# Shaping a minibinder for a Crp/Fnr family regulator

The target is a Crp/Fnr family transcriptional regulator from Oceanirhabdus, possibly just one domain of it. The site spans helices, strands and nearby loops, with hydrophobic side chains bordered by charged ones.

Target sequence: MQSIKAFNGITEKSKKAILKIAKARLYERDKTLFFEKDQINKFYAILSGKVSMARYSGWGQKRIFFILGEGDLINEVVFDELPVSVMCEVFEEAVILEFNKEEFLAIMEKDFSLTLNIINSIGKKQRRLYRQLKNTVPIRMDKKLAAKLWKLSRDYGVSKGDWRLIDLKITVTYLSYMLGSSRETISRAMKVLLSEGVIKWEDKSLFVHEKSLLKYYRD

Starting minibinder, 63 residues: MRPSDVEFTLEELLRALIAMERGDDGDGDSSSPEDSVLRRIVRILASFFKAFFGDLLRWLLRR

Backbone model:
């Protein structure tokens, strides 16, 4: 089980302070932590399970920006005091820590290692968004899908020989949300990748051949 | 009461873990719905507590 990277290298005094202020809750799948534009004075850390960070268009189309899991933070931008800009929904049953922003800020003030870890967590998400913007260049959907599946296998995958199992309950529907396309377009792209032998389904689990998939994207 | 509607402080969860590790929690079939959720969360988080609070947790368990 991964530790929370944001808590690495902090003082024992800070750990005790976190113990006193943190609250935990079990969230069932499909529960909503918050909606876009909610005014939230908290942020969160995932100890178990997964959530999606998403936005709906005015026409009801869903776009997923991130799947976050064990060790990830949610809403660590809370200190700018703006309403949340995306919604957060439970993707897999989760145990999530909750922190009041003022109480946590008091700990950060006395432990710069903690402050730097929070800054780095925000920076990591910013870099993920830059990569997503780079991938808006017009290319074939099967290549966009290959790139996305490769990244998912790196972030949420486990090695099985030359293959990686994506340890995430993803569907064609969720991939369509991530890529901003129709289910039908994604389904056709999936069929292309399956026929190329760079991915496979086994017992409703998606496997990628990491080297072949990356080569397919680059070609 | 649904288990997902209950929140616990991290201190409550740590104390519950210590009690379960020592065998002090009495009958494991506690009737409270909140106690059932508490134990479920503690089982899920045991490795986090051991990793994050390692020395403190070992010290408390030996007393």
């Amino acid at each position: 089980m991964q530790s929370i990277k944001a808590f690495n290298g902090i003082t024992e005094k800070s750990k005790k302070a976190i113990l006193k202020i943190a609250k935990a809750r079990l969230y069932e799948r499909d529960k909503t932590l918050f909606f876009e534009k909610d005014q939230i004075n908290k942020f969160y850390a995932i100890l178990s399970g997964k959530v999606s960070m998403a936005r709906y268009s005015g026409w009801g189309q869903k776009r997923i920006f991130f799947i976050l899991g064990e060790g990830d933070l949610i809403n660590e931008v809370v200190f700018d005091e703006l309403p949340v800009s995306v919604m957060c929904e439970v993707f897999e049953e989760a145990v999530i820590l909750e922190f009041n922003k003022e109480e946590f800020l008091a700990i950060m003030e006395k432990d710069f290692s903690l402050t730097l870890n929070i800054i780095n967590s925000i920076g990591k998400k910013q870099r993920r968004l830059y990569r997503q913007l780079k991938n808006t260049v017009p290319i074939r959907m099967d290549k966009k899908l290959a790139a996305k599946l490769w990244k998912l296998s790196r972030d949420y995958g486990v090695s099985k020989g030359d293959w990686r199992l994506i340890d995430l309950k993803i569907t064609v529907t969720y991939l369509s949300y991530m890529l901003g396309s129709s289910r039908e377009t994604i389904s056709r792209a999936m069929k292309v990748l399956l026929s190329e032998g760079v991915i496979k389904w086994e017992d409703k689990s998606l496997f990628v051949h990491e080297k072949s998939l990356l080569k397919y994207y680059r070609d | 009461m649904r288990p997902s509607d209950v929140e616990f402080t991290l201190e409550e969860l740590l104390r519950a873990l210590i009690a379960m590790e020592r065998g002090d929690d009495g009958d494991g079939d506690s009737s409270s719905p909140e106690d059932s959720v508490l134990r479920r969360i503690v089982r899920i988080l045991a490795s986090f507590f051991k990793a994050f609070f390692g020395d403190l947790l070992r010290w408390l368990l030996r007393r």

The binder's N-terminal loop runs along the target strand from K23 to L26. Its first helix lies against target L19, and its second reaches from target L26 across V95 and L47 to F7 and K15.

All structures and binding outcomes here come from computational prediction, and none has been measured experimentally. Each step makes replacements in the baseline, the best binder so far, and is compared with it.

## 1. V6->F and F8->E

What happens when the N-terminal loop takes V6->F and F8->E? Predicted binding is far weaker. Binder V6 only grazes the target strand, while F8 forms a backbone hydrogen bond with target A24. The variant cannot be placed reliably, and neither replacement can be singled out as the cause.

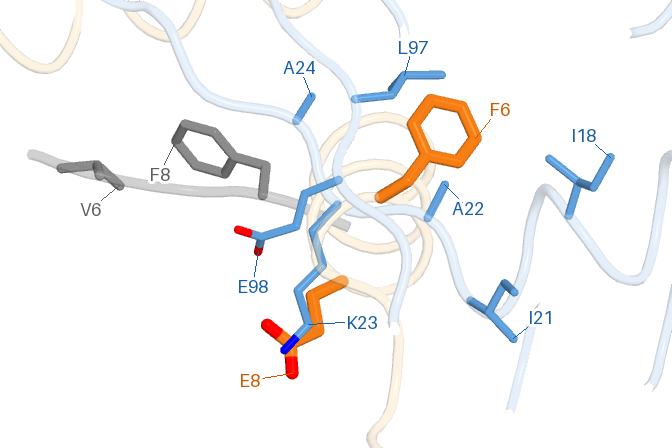
V6->F and F8->E are overlaid on the baseline pose near target A22, K23 and A24, with old side chains gray, new ones orange and target residues blue. Each close-up shows one of several predicted models, with close polar atoms joined by dashes; some don't hold up in repeat predictions, and the text doesn't count them.

## 2. R40->Q

How does the second helix respond to R40->Q? The replacement is predicted to be harmless, but brings no gain and is not kept. Arginine rests on target L26 and forms a salt bridge with E93, whereas glutamine only brushes both. The bridge may be worth little because water competes for its charges.

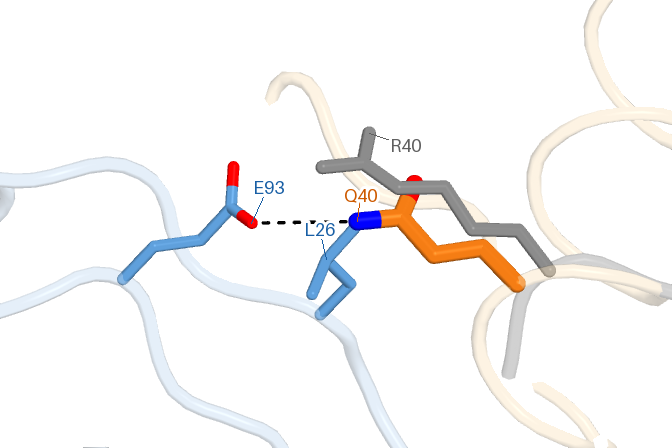
R40->Q is shown beside target L26 and E93.

## 3. L10->F and I44->T

What about L10->F in the first helix with I44->T in the second? This pair is predicted to destabilize the complex. Binder L10 nestles among target L19, A22 and L97, and binder I44 meets target V95. No dependable pose emerges, so crowding by the ring and lost hydrophobic contact at threonine are only possible explanations.

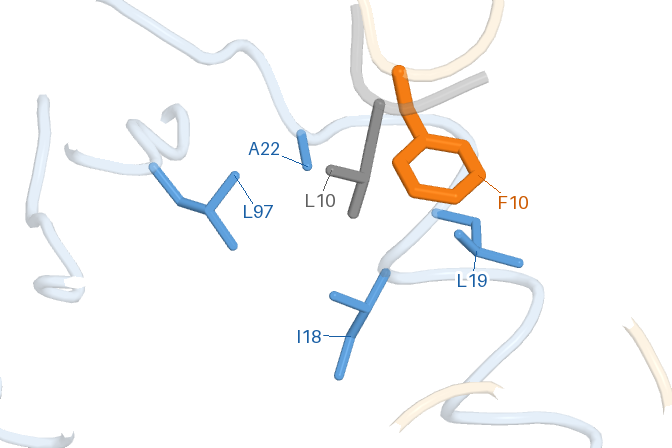
L10->F appears among target I18, L19, A22 and L97.

## 4. R2->S and S47->Q

What follows from R2->S in the loop and S47->Q in the second helix? The variant is predicted to bind worse. Binder R2 has no lasting partner, and S47 touches target M1. These sparse contacts do not explain the loss, and the variant's placement is uncertain.

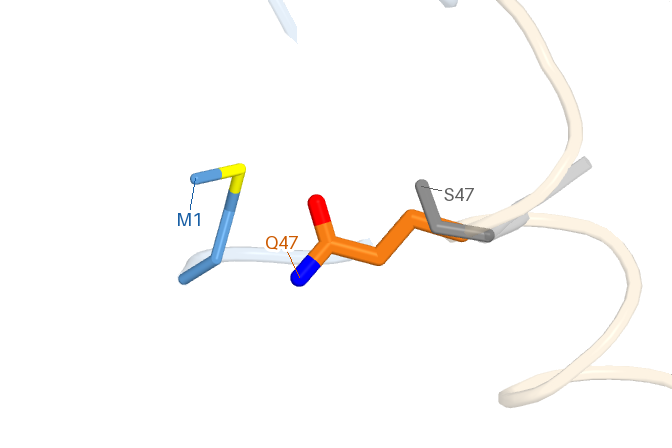
S47->Q is drawn with target M1.

## 5. R2->Y and D5->S

Do the loop replacements R2->Y and D5->S make a difference? Predicted binding is about the same, so the baseline stands. Tyrosine reaches target L26 and E28, where arginine has no steady contact. Binder D5 skims target R25 and K31, and serine skims only R25. Added contact need not mean stronger predicted binding.

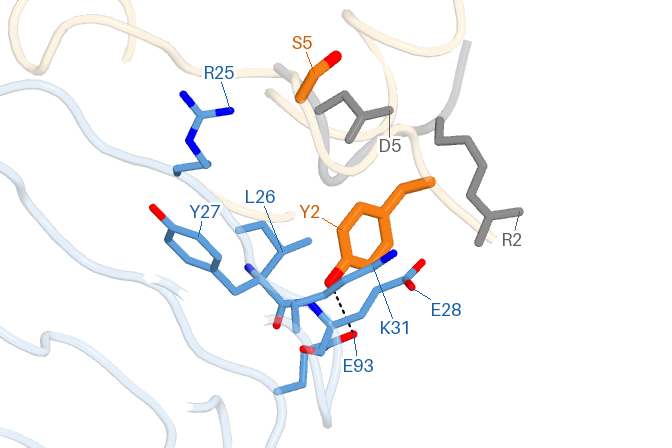
R2->Y and D5->S are shown with target R25, L26, E28 and K31.

## 6. F52->D

What does F52->D do in the second helix? It is predicted to be harmful. The phenylalanine sits among target F7, I10, K15 and I18, and its backbone hydrogen-bonds to K15. The variant has no reliable pose, plausibly because a short, charged side chain is costly to bury in this largely hydrophobic pocket.

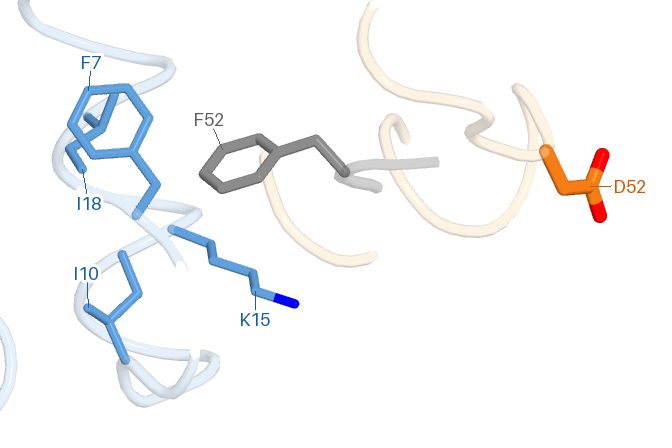
F52->D is overlaid on the baseline pose among target F7, I10, K15 and I18.

## 7. F8->A and F48->L

How does the binder fare with F8->A and F48->L? It is predicted to bind far worse. Binder F8 pairs with the backbone of target A24, while F48, in the second helix, covers target I4 and L47. Smaller side chains may leave gaps or loosen the loop, but the variant cannot be positioned with confidence and the two effects remain entangled.

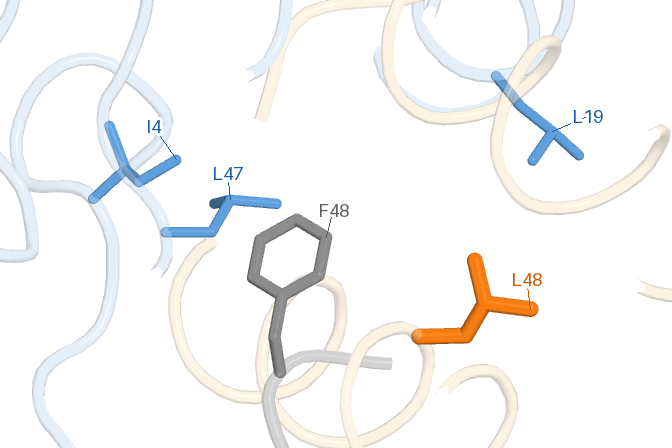
F48->L is superimposed on the baseline pose near target I4, L19 and L47.

## 8. F52->E and F53->Q

What if neighboring rings turn polar through F52->E and F53->Q? Predicted binding is weaker. Binder F52 occupies the pocket by target F7, and binder F53 leans on target K15 and L19. No trustworthy pose results. As in step 6, lost hydrophobic burial is a likely cause, though the share due to F53 is unknown.

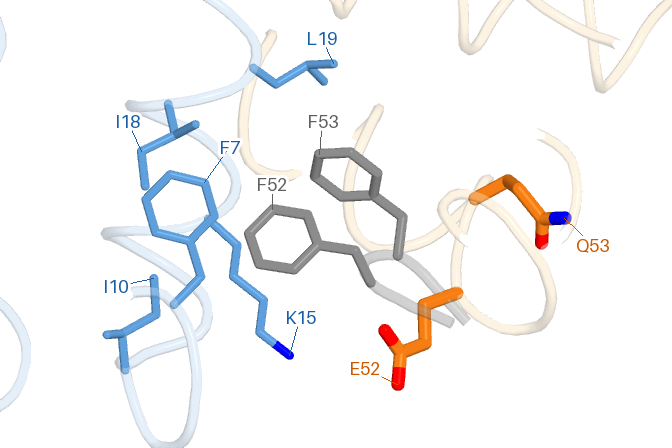
F52->E and F53->Q are laid over the baseline pose with target F7, I10, K15, I18 and L19.

## 9. L10->F and F52->I

What comes of L10->F and F52->I, which both stay hydrophobic? Together they are predicted to destabilize the complex. The baseline sets L10 against target L19, A22 and L97 and F52 in its pocket, while the variant's contacts are unresolved. Shape probably matters as well as hydrophobicity, at one position or both.

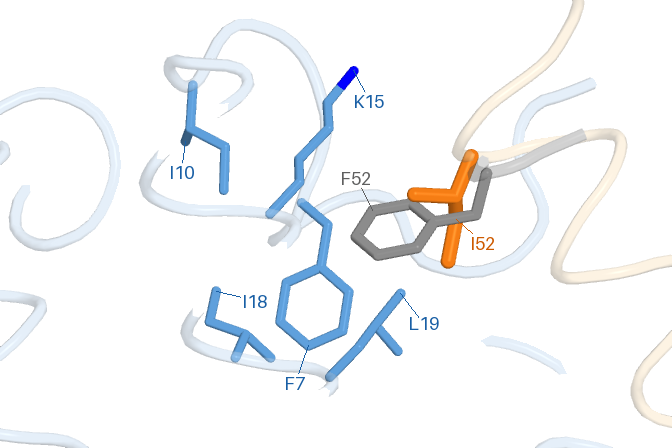
F52->I is shown among target F7, I10, K15, I18 and L19.

## 10. L45->I

Does a swap between isomers, L45->I, matter in the second helix? Predicted binding is stronger, and I45 joins the baseline. Both side chains contact target L47 and V95, so no new partner explains the gain. Isoleucine branches closer to the backbone and may fit the same surface more snugly.

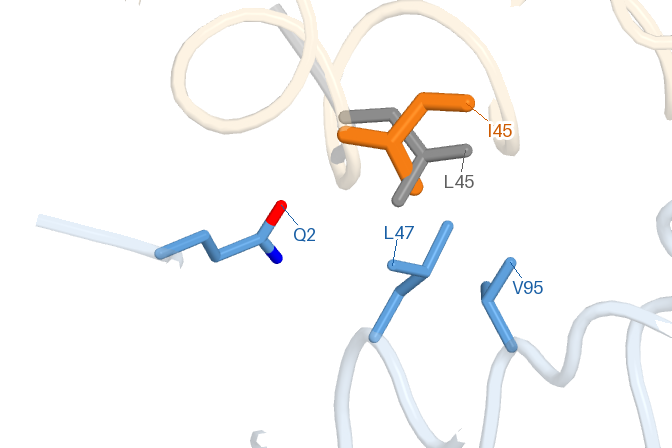
L45->I is drawn beside target Q2, L47 and V95.

## 11. F8->W

How does the loop take a larger ring, F8->W? The variant is predicted to bind worse. The backbone bond to target A24 survives, but contacts shift elsewhere. Binder I41 gains target V95 and binder L56 gains target L19, while binder E11 loses target K20 and F52 loses target I18. The added bulk may reseat the binder less favorably.

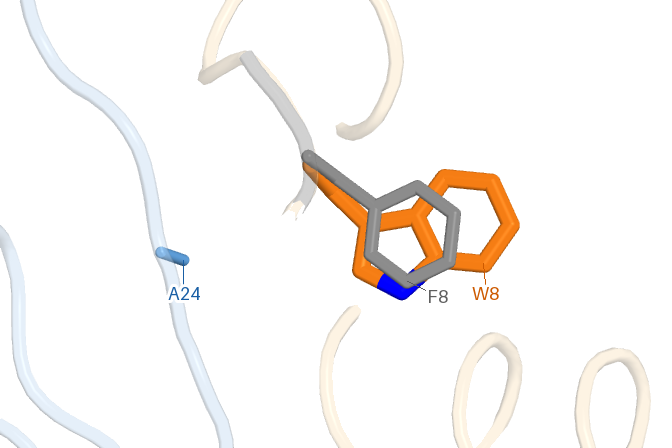
F8->W appears next to target A24.

## 12. P3->M and T9->L

What is the effect of P3->M and T9->L in the loop? They are predicted to be very harmful. Binder P3 rests on target L26, and T9 lightly touches target A22 and K23. Proline's rigidity may help organize the loop, but the variant has no credible pose and either replacement could be responsible.

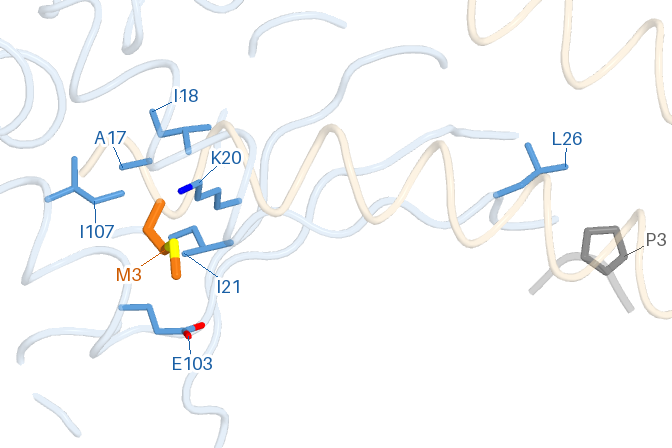
P3->M is overlaid on the baseline pose, with target I18, K20, I21 and L26 among the residues drawn.

## 13. D24->T and A51->R

Where do D24->T, between the helices, and A51->R, in the second helix, lead? They are predicted to stabilize the complex, and both are carried forward.

Binder position 24 has no steady target contact either way. Alanine scarcely reaches target Q2, whereas arginine lies against it and hydrogen-bonds to its backbone. Binder S4 also gains a hydrogen bond to target E28. Arginine's reach is a plausible reason, but D24->T may contribute indirectly.

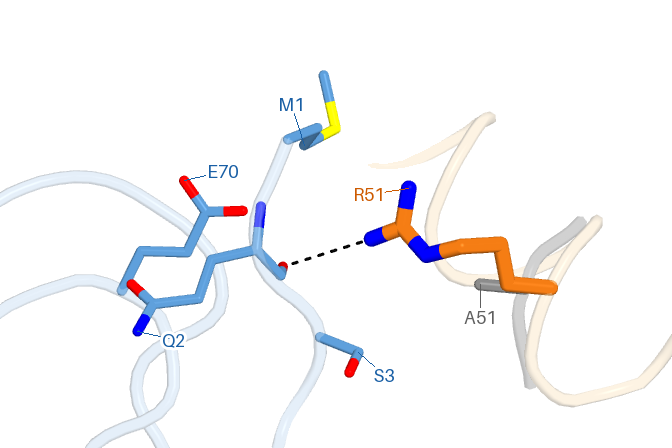
A51->R is shown with target M1, Q2, S3 and E70.

## 14. S4->T and F8->W

What happens when S4->T accompanies F8->W on this baseline? Predicted binding is weaker. Binder S4 pairs with the backbone of target L26, touches Y27 and hydrogen-bonds to E28. Threonine trades these for simple contact with L26 and E28, while keeping a backbone bond to target R25. Tryptophan retains the bond to target A24.

Binder E7 also loses its salt bridges to target K23 and R25. New bridges from binder R2 to target E28 and binder D5 to target R25 apparently do not compensate.

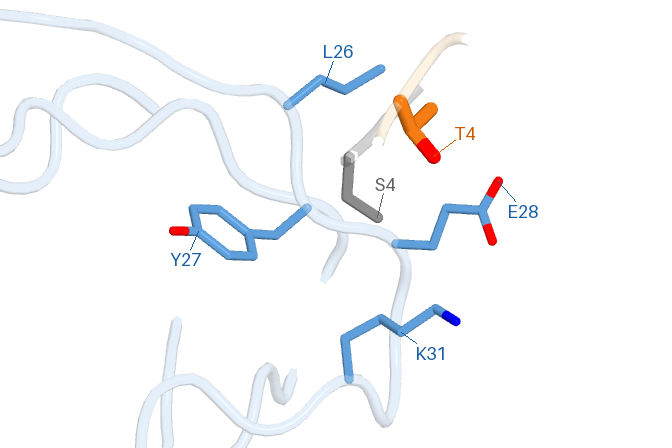
S4->T is drawn with target L26, Y27, E28 and K31.

## 15. S4->T

And what does S4->T do alone? It is predicted to destabilize the complex greatly. Threonine keeps the hydrogen bond to target E28 but loses the backbone bonds to R25 and L26, and binder P3 slips off target L26. The extra methyl group may keep the loop from lying along the strand. The contacts do not clearly explain why the loss is milder alongside F8->W.

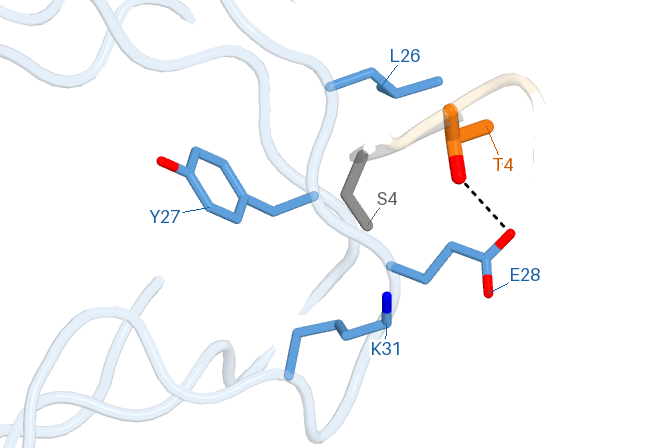
S4->T appears beside target L26, Y27, E28 and K31.

## 16. S47->P and L56->Q

What results from S47->P in the second helix and L56->Q in the loop after it? This variant is predicted to bind better and becomes the baseline. Binder S47 by now has no steady target contact, nor does proline. Position 56 trades a glancing touch on target L19 for one on E12, and the backbone of binder S4 gains a hydrogen bond to target E28.

Local contacts explain little here. Proline might bend the helix, or glutamine might suit an exposed position, but neither is tested alone.

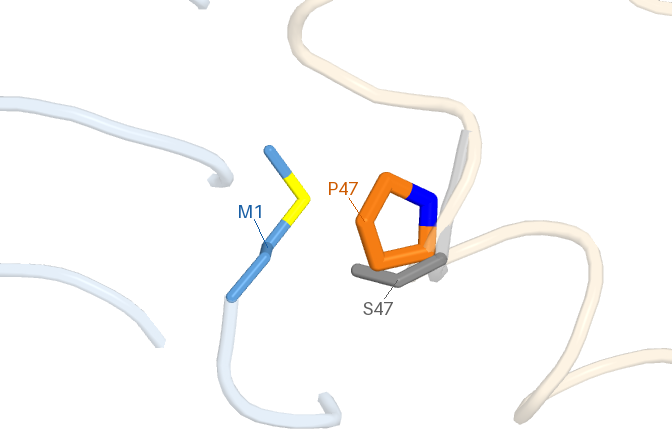
S47->P is shown with target M1.

## 17. R40->F and F52->Y

How do R40->F and F52->Y play out in the second helix? Predicted binding is far weaker. Binder F40 still meets target L26 but cannot bridge to E93. Tyrosine keeps target F7 and hydrogen-bonds to target N8 and the I4 backbone, giving up I10, K15 and I18.

Its hydroxyl may draw the ring out of the pocket. Step 2 suggests the bridge is dispensable, though a ring at position 40 could carry its own cost.

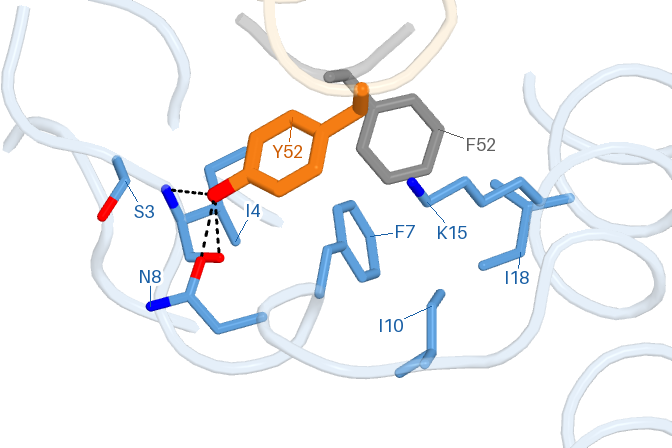
F52->Y is drawn among target I4, F7, N8, I10, K15 and I18.

## 18. E7->T

What does removing a loop charge with E7->T do? It is predicted to be harmful. Glutamate forms salt bridges with target K23 and R25, despite lying near target E98, while threonine merely touches K23. Binder S4 also loses its backbone pairing with target L26. Binder D5 picks up bridges to target R25 and K31, but E7 seems better placed to hold the loop in line.

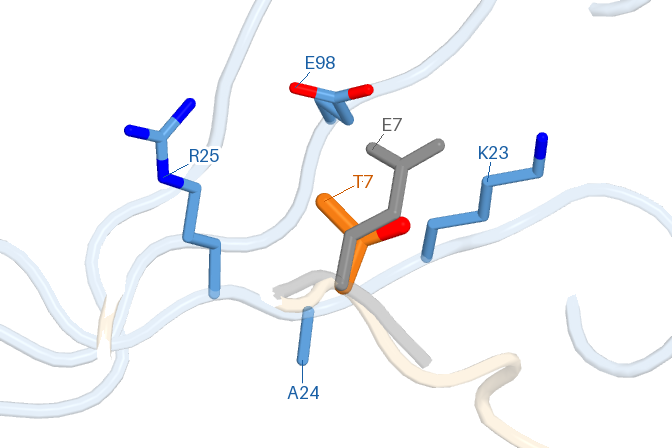
E7->T is shown with target K23, A24, R25 and E98.

## The final design and what the target wants

The best design is the baseline from step 16, which carries D24->T, L45->I, S47->P, A51->R and L56->Q. It is predicted to bind far better than the start, with a confidently modelled interface.

Final sequence: MRPSDVEFTLEELLRALIAMERGTDGDGDSSSPEDSVLRRIVRIIAPFFKRFFGDQLRWLLRR

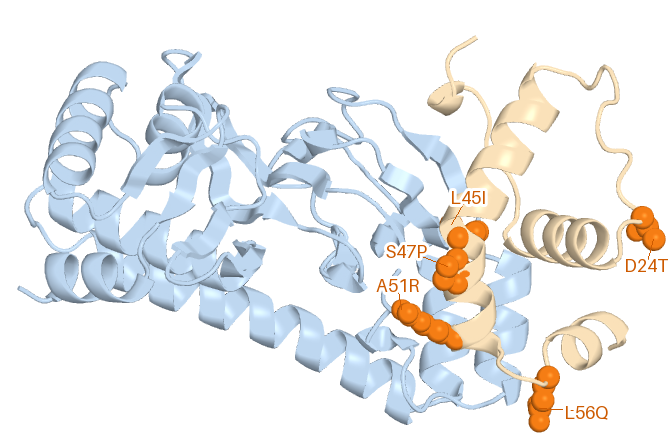
The final complex shows the target in pale blue and the binder in pale orange, with side chains that differ from the start as orange spheres.

Along the target strand, the predictions favor a closely fitted backbone, with binder S4, F8 and L10 hydrogen-bonded to target L26, A24 and A22, respectively. They prefer serine to threonine at binder position 4, phenylalanine to tryptophan at 8, and an acidic side chain at 7 facing target K23 and R25. The salt bridge from binder R40 appears optional.

Across the hydrophobic surface, they favor isoleucine at binder position 45 against target L47 and V95, and phenylalanine at 52 among target F7, I10, K15 and I18. Binder P3, L10, I44, F48 and F53 supply further nonpolar contact and look worth keeping, although each is changed only in a pair. The same caution applies to binder R51, which ends up against target M1.

The predictions argue against putting negative charge in the pocket around binder F52, adding bulk at binder position 4 or 8 and, more tentatively, trading hydrophobic burial for new hydrogen bonds.